User: Which surface does this nanobody cover on its target, a PqqD family protein from Chamaesiphon?

Target: MLILTQKVAVKKDILVQDMGGELVLLNLASEEYFGLDDIGNVMWSCLKESDSLQSAYDRLLERFDVSPEVLKQDFLNLVAQFVEHDLVEVTNP

Starting nanobody: QVQLQESGGGLVQAGGSLRLSCAASGSISDVARSGWYRQAPGKEREFVAAIYKGGLTGYADSVKGRFTISRDNAKNTVYLQMNSLKPEDTAVYYCAVRKSLVLPDDYWGQGTQVTVSS

In silico complex, binder last:
């Protein structure tokens, strides 16, 4: 279970190509391809700029006109999938 | 396994509205993302709108403010309300769902034609 106080870092070995607002990601270690839509692209960018899930979430609250609880649920779900596919690391502070 | 059926397409005058429906054969409450795409003749298929499991929505710039995606989990149905339609919105519209936000493994409907006359 992810919580917002955890630290986050994007993995080094991820090649990223922006395809008109959507991202194609290649994890060089696993040789797997991933795709993010424009929502996922914004979330990925906020994670790259942030040291913690809370910091990324706070930035996302400024960009989306949505209830905080809806944003939190969808954000943490996406982060969990990034961790599952070795695209980000999440650690305790 | 999800099977998807689009409906609600048709011919409409510019400035008009249509509501597309996408009925799913299985529960869509657990899919990570539902969305709409479109493809005009001779063009690549393009993203239109998506809704995430928790309710977060996103739209292509070309449709923002005119189109609204929504979802009714009890009916296993995703909707696209299209207002202020323009001739450039003419396309086959496809419903798609993903079980993962990151894997490019969508389940697709067969499409419904939308034609906007000037």
């Amino acid at each position: 279970m992810l919580i917002l106080t955890q630290k986050v870092a994007v993995k080094k070995d991820i090649l990223v190509q922006d395809m008109g607002g959507e991202l194609v990601l290649l994890n060089l270690a696993s040789e797997e391809y991933f795709g993010l839509d424009d929502i996922g692209n914004v979330m990925w960018s906020c994670l790259k700029e942030s040291d913690s899930l809370q910091s990324a979430y706070d930035r996302l609250l400024e960009r989306f006109d949505v209830s905080p609880e809806v944003l939190k649920q969808d954000f943490l779900n996406l982060v969990a999938q990034f961790v599952e596919h070795d695209l980000v690391e999440v650690t305790n502070p | 396994q999800v099977q998807l059926q689009e409906s609600g397409g048709g011919l409409v005058q510019a400035g008009g509205s249509l509501r597309l429906s996408c009925a799913a054969s299985g529960s869509i409450s657990d899919v990570a993302r539902s969305g709409w795409y479109r493809q005009a003749p001779g063009k690549e298929r393009e993203f239109v709108a998506a809704i995430y499991k928790g309710g977060l929505t996103g739209y292509a710039d070309s449709v923002k403010g005119r189109f609204t995606i929504s979802r009714d989990n009890a009916k296993n149905t995703v909707y696209l309300q299209m207002n202020s339609l323009k001739p450039e919105d003419t396309a086959v519209y496809y419903c798609a769902v993903r079980k993962s936000l990151v894997l490019p493994d969508d389940y697709w409907g067969q499409g419904t034609q939308v034609t906007v006359s000037s």

Expert: It covers a patch of helices, a short strand and nearby loops, mixing acidic and hydrophobic side chains. Structures and binding effects here are all predicted, not measured. Numbering is sequential along each chain, with no antibody scheme. Mutated residues are the binder's, and the partners they touch are the target's.

User: Gly55's backbone hydrogen-bonds to target Asp74, Arg98 to Gly35's backbone, and Ser100 to Gln81. Could G55N, R98Y and S100D cost the binder some grip?

Expert: Yes, the predicted grip loosens sharply. No reliable pose emerges, so the three effects can't be separated.

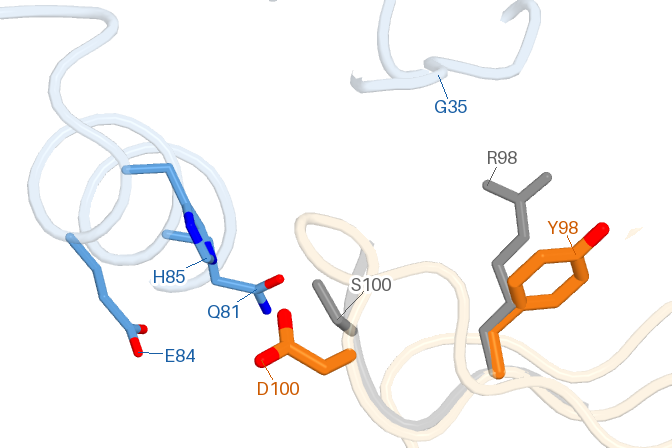
R98Y and S100D, overlaid on the earlier pose near Gly35 and Gln81, with old side chains gray, new ones orange and target residues blue. Each close-up shows one of several predicted models, with close polar atoms joined by dashes; the text follows the consensus of the predictions, so the two can differ.

User: The Gly54 and Gly55 backbones bond to target Asp74, and Leu103 rests on Phe34 and His85. Can I order G54N, G55Q and L103I without worrying about binding?

Expert: No, predicted binding drops steeply, with no dependable placement. The CDR2 turn may need glycine's small size or flexibility.

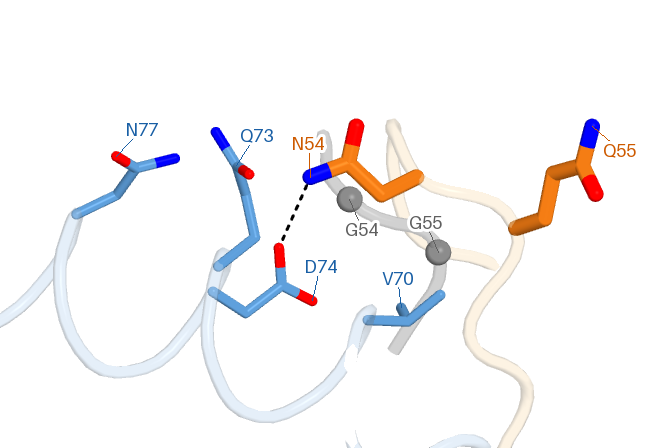
G54N and G55Q near target Val70 and Asp74.

User: Tyr52 hydrogen-bonds to target Asp37 and Gly40's backbone, Gly54 bonds to Asp74, and Leu101 lies against Leu78 and Gln81. Is the Y52F, G54H, L101F variant a stronger binder?

Expert: No, it is predicted to be far weaker, and its pose is uncertain. Losing a hydroxyl and adding two rings could both matter.

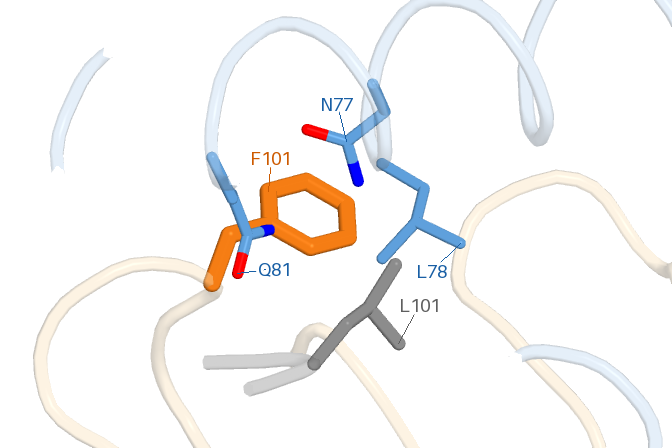
L101F, overlaid on the earlier pose near target Leu78 and Gln81.

User: Tyr52 also contacts target Ile39 and Asp74, while Arg98 bonds to Gly35. Could Y52E with R98G loosen the grip?

Expert: Yes, greatly, in the prediction, and no convincing complex forms. Glutamate would plausibly be repelled by Asp37 and Asp74.

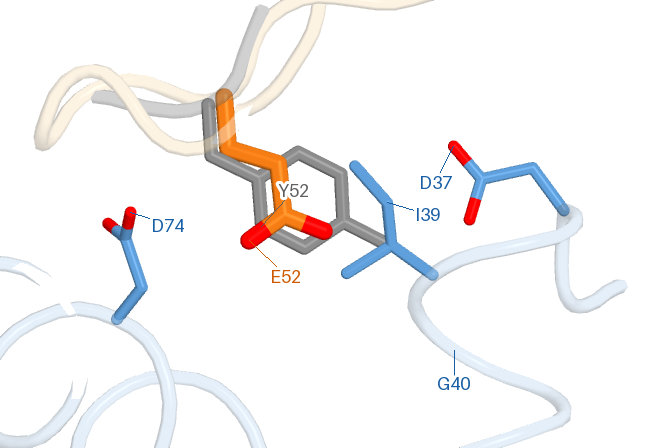
Y52E near target Asp37 and Asp74.

User: Can I safely order Y52F with L103K, changing the contacts with target Asp37 and Gly40, and with Phe34 and His85?

Expert: No, binding likely falls a long way, and the pose is unresolved. Phenylalanine can't make tyrosine's hydrogen bonds, though the lysine may also contribute.

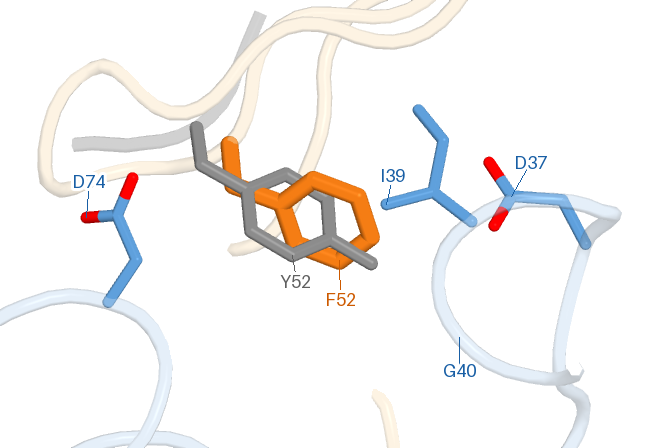
Y52F near target Asp37 and Gly40.

User: Tyr52 sits between target Asp37 and Asp74, and Gly58 grazes Ile39. Is the Y52R, G58S variant stronger?

Expert: Yes, it is predicted stronger and becomes the best design so far. Arg52 forms salt bridges with both aspartates, while Ser58 bonds to Asp38 and contacts Ile39. Complementing the acidic patch probably outweighs the lost backbone bonds from Gly54 and Gly55, though neither mutation is tested alone.

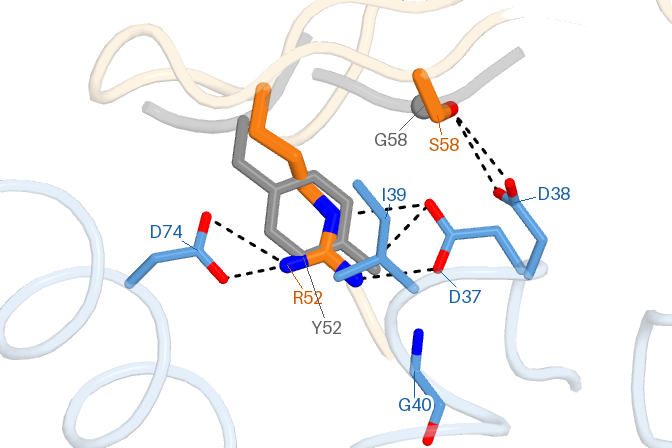
Y52R and G58S near target Asp37, Asp38, Ile39 and Asp74.

User: Gly54 and Gly55 now only brush target Val70. Could G54D and G55Y cost some grip?

Expert: Yes, the modelled grip is far looser. Asp54 sits close to Asp74, suggesting repulsion, and Tyr55 finds no lasting partner.

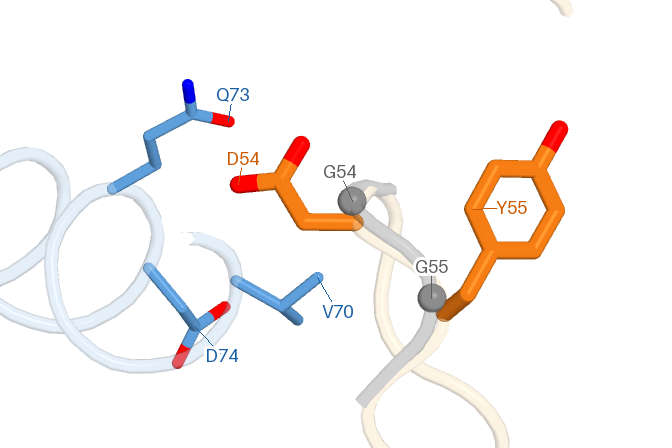
G54D and G55Y near target Val70 and Asp74.

User: Arg33 forms a salt bridge with target Asp37, and those glycines skim Val70. Can I order R33G, G54A and G55Y without losing binding?

Expert: No, predicted binding drops. Ala54 meets Gln73 and Asp74, but Tyr55 hardly reaches Val70. The salt bridge disappears, as do hydrogen bonds from binder Ser58 and Ser100, which may outweigh the added packing.

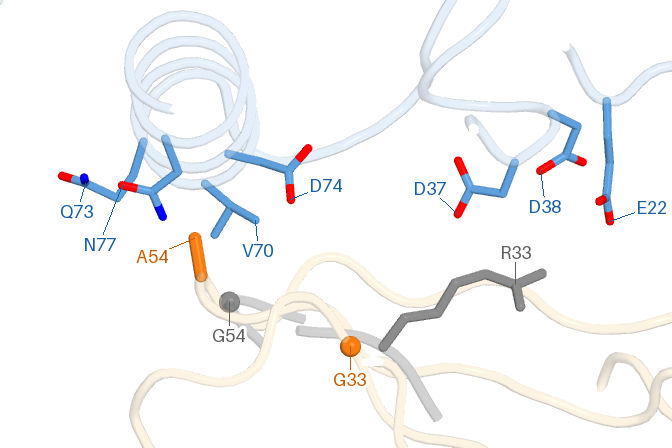
R33G and G54A near target Asp37, Gln73 and Asp74.

User: Ala32 has no steady partner, and Arg98 now just grazes target Gly35, Leu36 and Asp37. Is the A32L, R98G variant stronger?

Expert: Yes, stronger by prediction, and it takes over as the best design so far. Leu32 lightly touches Asn77 and Gln81, and Gly98 makes no stable contact. Binder Leu56 gains Phe64 and Leu101 gains Asn77, although Arg33 loses its salt bridge. The benefit may be indirect, as the mutated residues' contacts explain little.

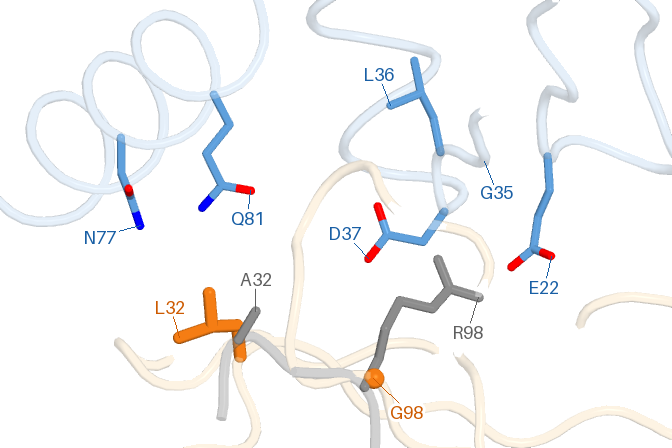
A32L and R98G near target Gly35, Asn77 and Gln81.

User: Leu56 nestles among target Ile39, Phe64, Val66 and Leu71, and Leu101 against Asn77, Leu78 and Gln81. Could L56W and L101Y loosen the grip?

Expert: Yes, the computed grip weakens greatly, leaving no trustworthy pose. The rings may be too bulky for sites that fit leucine.

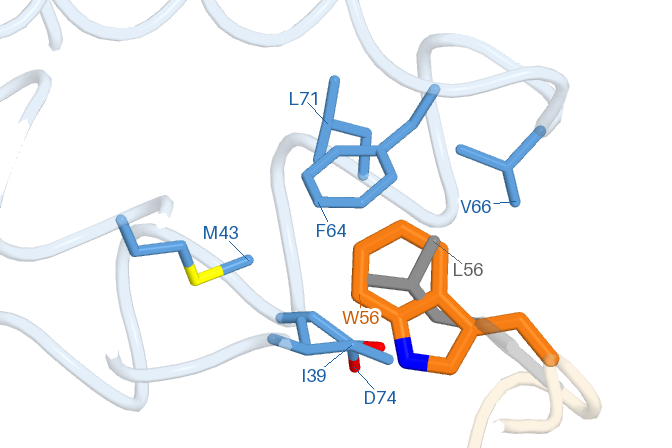
L56W near target Ile39, Phe64, Val66 and Leu71.

User: Arg52 bridges target Asp37 and Asp74, and Leu56 fills the hollow by Ile39. Can I safely order R52G with L56I?

Expert: No, binding is expected to drop sharply. Ile56 keeps leucine's partners, but both salt bridges vanish and the pose shifts, costing binder Leu101 and Val102 their backbone bonds. Losing arginine is the likelier cause.

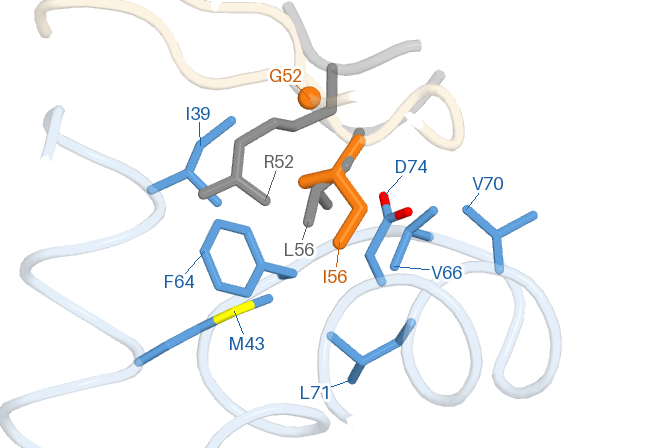
R52G and L56I near target Ile39, Phe64 and Asp74.

User: Ala50 touches target Ile39, Arg52 pairs with the aspartates, and Ser100 bonds to Gln81. Is the A50W, R52S, S100I variant stronger?

Expert: No, it is predicted far weaker and has no clear pose. It removes a charge and a hydroxyl while adding bulk, any of which could hurt.

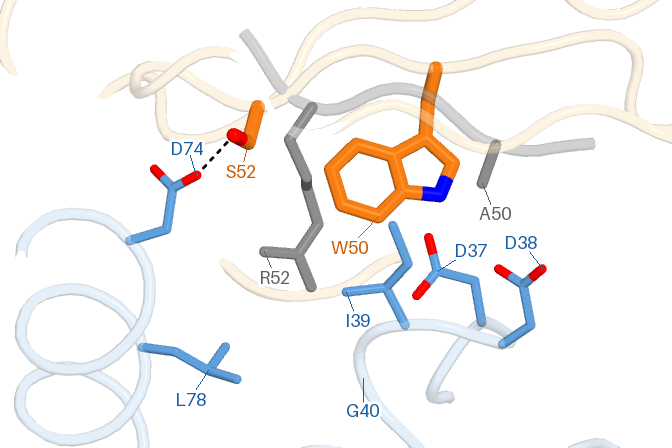
A50W and R52S near target Asp37, Ile39 and Asp74.

User: Gly54 brushes target Val70, Leu101 lies on Asn77, Leu78 and Gln81, and Leu103 skims Phe34 and Gly35. Could G54S, L101S and L103M cost some grip?

Expert: Yes, a great deal of the predicted grip. The binder shifts, with Ser54 bonding to Asp74 and Met103 to Gly35. Ser101 keeps only Leu78, so the new bonds apparently can't make up for the lost contacts.

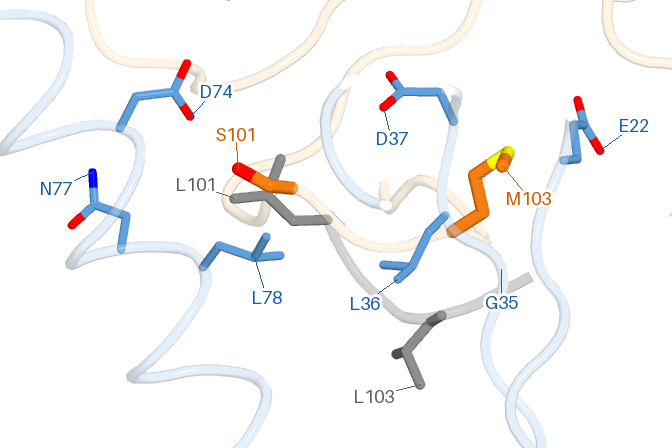
L101S and L103M near target Gly35, Asn77 and Leu78.

User: Arg52 holds the two aspartates, and Ser58 bonds to target Asp38. Can I order R52Y and S58G without worry?

Expert: No, binding likely drops steeply, and the placement becomes unreliable. These are the starting residues, so with Leu32 and Gly98 present the design seems to depend on Arg52, Ser58 or both.

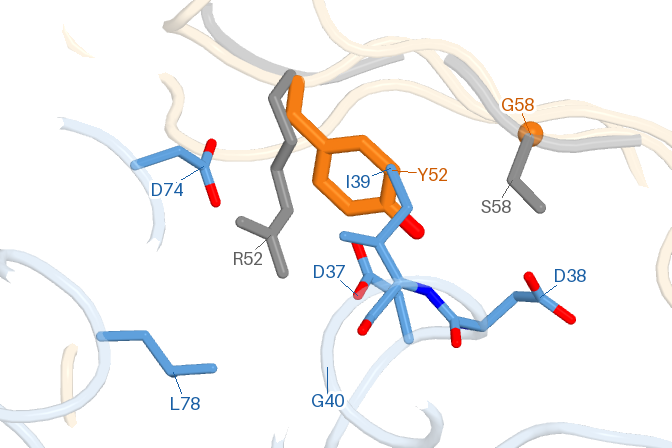
R52Y and S58G, overlaid on the earlier pose near target Asp37, Asp38 and Asp74.

User: Leu56 occupies its hollow, Ser58 bonds to target Asp38, and Val102 contacts Leu36, Gln81, Phe82 and His85, with a backbone bond to Gly35. Is the L56I, S58R, V102Y variant stronger?

Expert: No, it is much weaker in the prediction. Ile56 keeps its packing and Arg58 gains a salt bridge with Asp38, but Tyr102 touches only Phe34 and His85 and loses the backbone bond. Its ring probably doesn't fit valine's pocket.

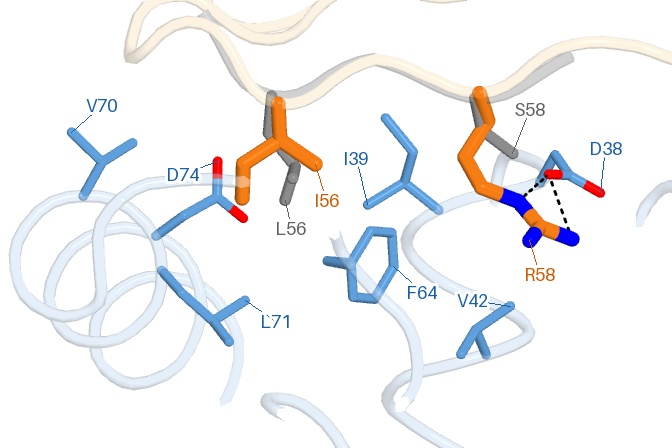
L56I and S58R near target Asp38, Ile39 and Phe64.

User: Leu56 sits by target Ile39 and Phe64, and Val102 by Leu36 and Phe82. Could L56V and V102T loosen the grip?

Expert: Yes, the predicted loss is large, with no settled pose. Valine may underfill the first site, and threonine may be too polar for the second.

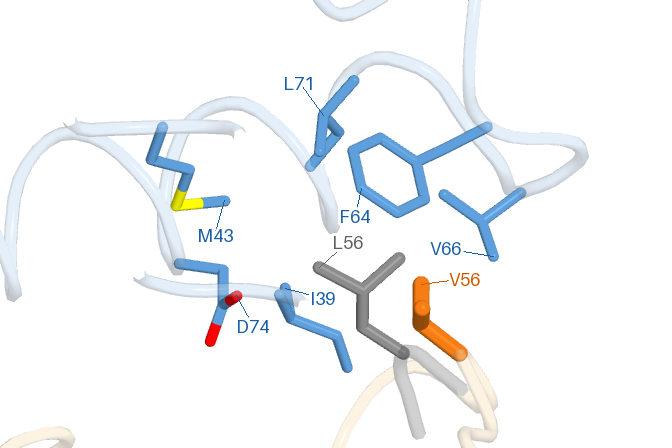
L56V near target Ile39, Phe64 and Leu71.

User: Lys53 and Gly98 lack steady partners, while Val102 sits against target Leu36 and Phe82. Can I order K53S, G98S and V102I without losing binding?

Expert: Yes, predicted binding improves, making this the best design so far. Ile102 keeps valine's contacts and adds Phe34, Ser53 bonds to Asn77, and Ser98 stays unpartnered. Binder Arg33 regains its salt bridge with Asp37, while Arg52 loses the one with Asp74. A fuller pocket and the new bond may both help.

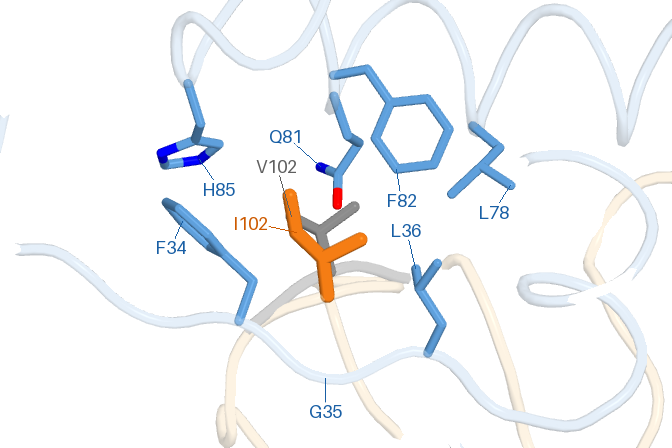
V102I near target Phe34, Leu36, Phe82 and His85.

User: Gly55's backbone bonds to target Asp74 again, and Ser100 bonds to Gln81. Is the G55T, S100E variant stronger?

Expert: No, it is predicted to be far weaker. Both bonds disappear, as do those from binder Ser53 and Gly54. Glu100 also approaches target Glu84, where repulsion is likely.

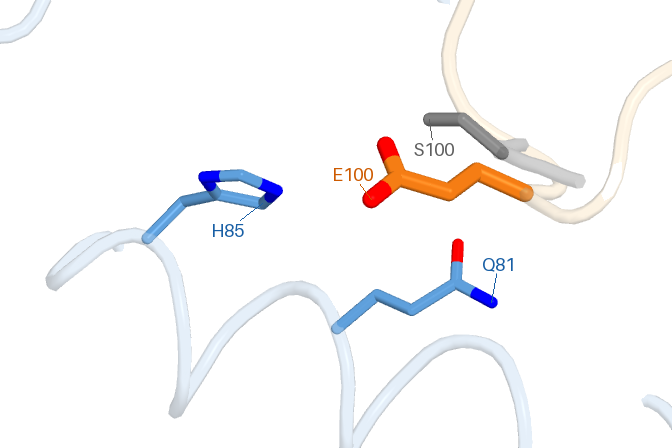
S100E near target Gln81 and His85.

User: Which design is best overall, and what does this target want?

Expert: The best carries A32L, Y52R, K53S, G58S, R98S and V102I. It has a confident modelled interface and far better predicted binding than the start.

Final nanobody: QVQLQESGGGLVQAGGSLRLSCAASGSISDVLRSGWYRQAPGKEREFVAAIRSGGLTSYADSVKGRFTISRDNAKNTVYLQMNSLKPEDTAVYYCAVSKSLILPDDYWGQGTQVTVSS

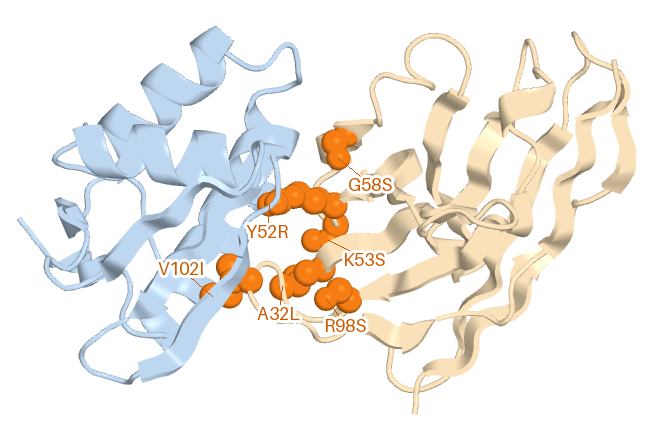
The final complex, with the target pale blue, the binder pale orange and side chains that differ from the start as orange spheres.

The predictions favor arginines at binder positions 33 and 52, facing target Asp37 and, for Arg52, Asp74. They favor aliphatic anchors: Leu56 by Ile39 and Phe64, Leu101 on Leu78, and Ile102 among Phe34, Leu36 and Phe82, its backbone bonded to Gly35. Glycines at 54 and 55 suit the close approach to Asp74, and serines at 53 and 100 supply bonds to Asn77 and Gln81.

They disfavor acidic residues at 52, 54 and 100, aromatic rings or shorter or polar side chains at the anchors, and replacing either glycine. Because every variant combines mutations, these single-position preferences remain inferences.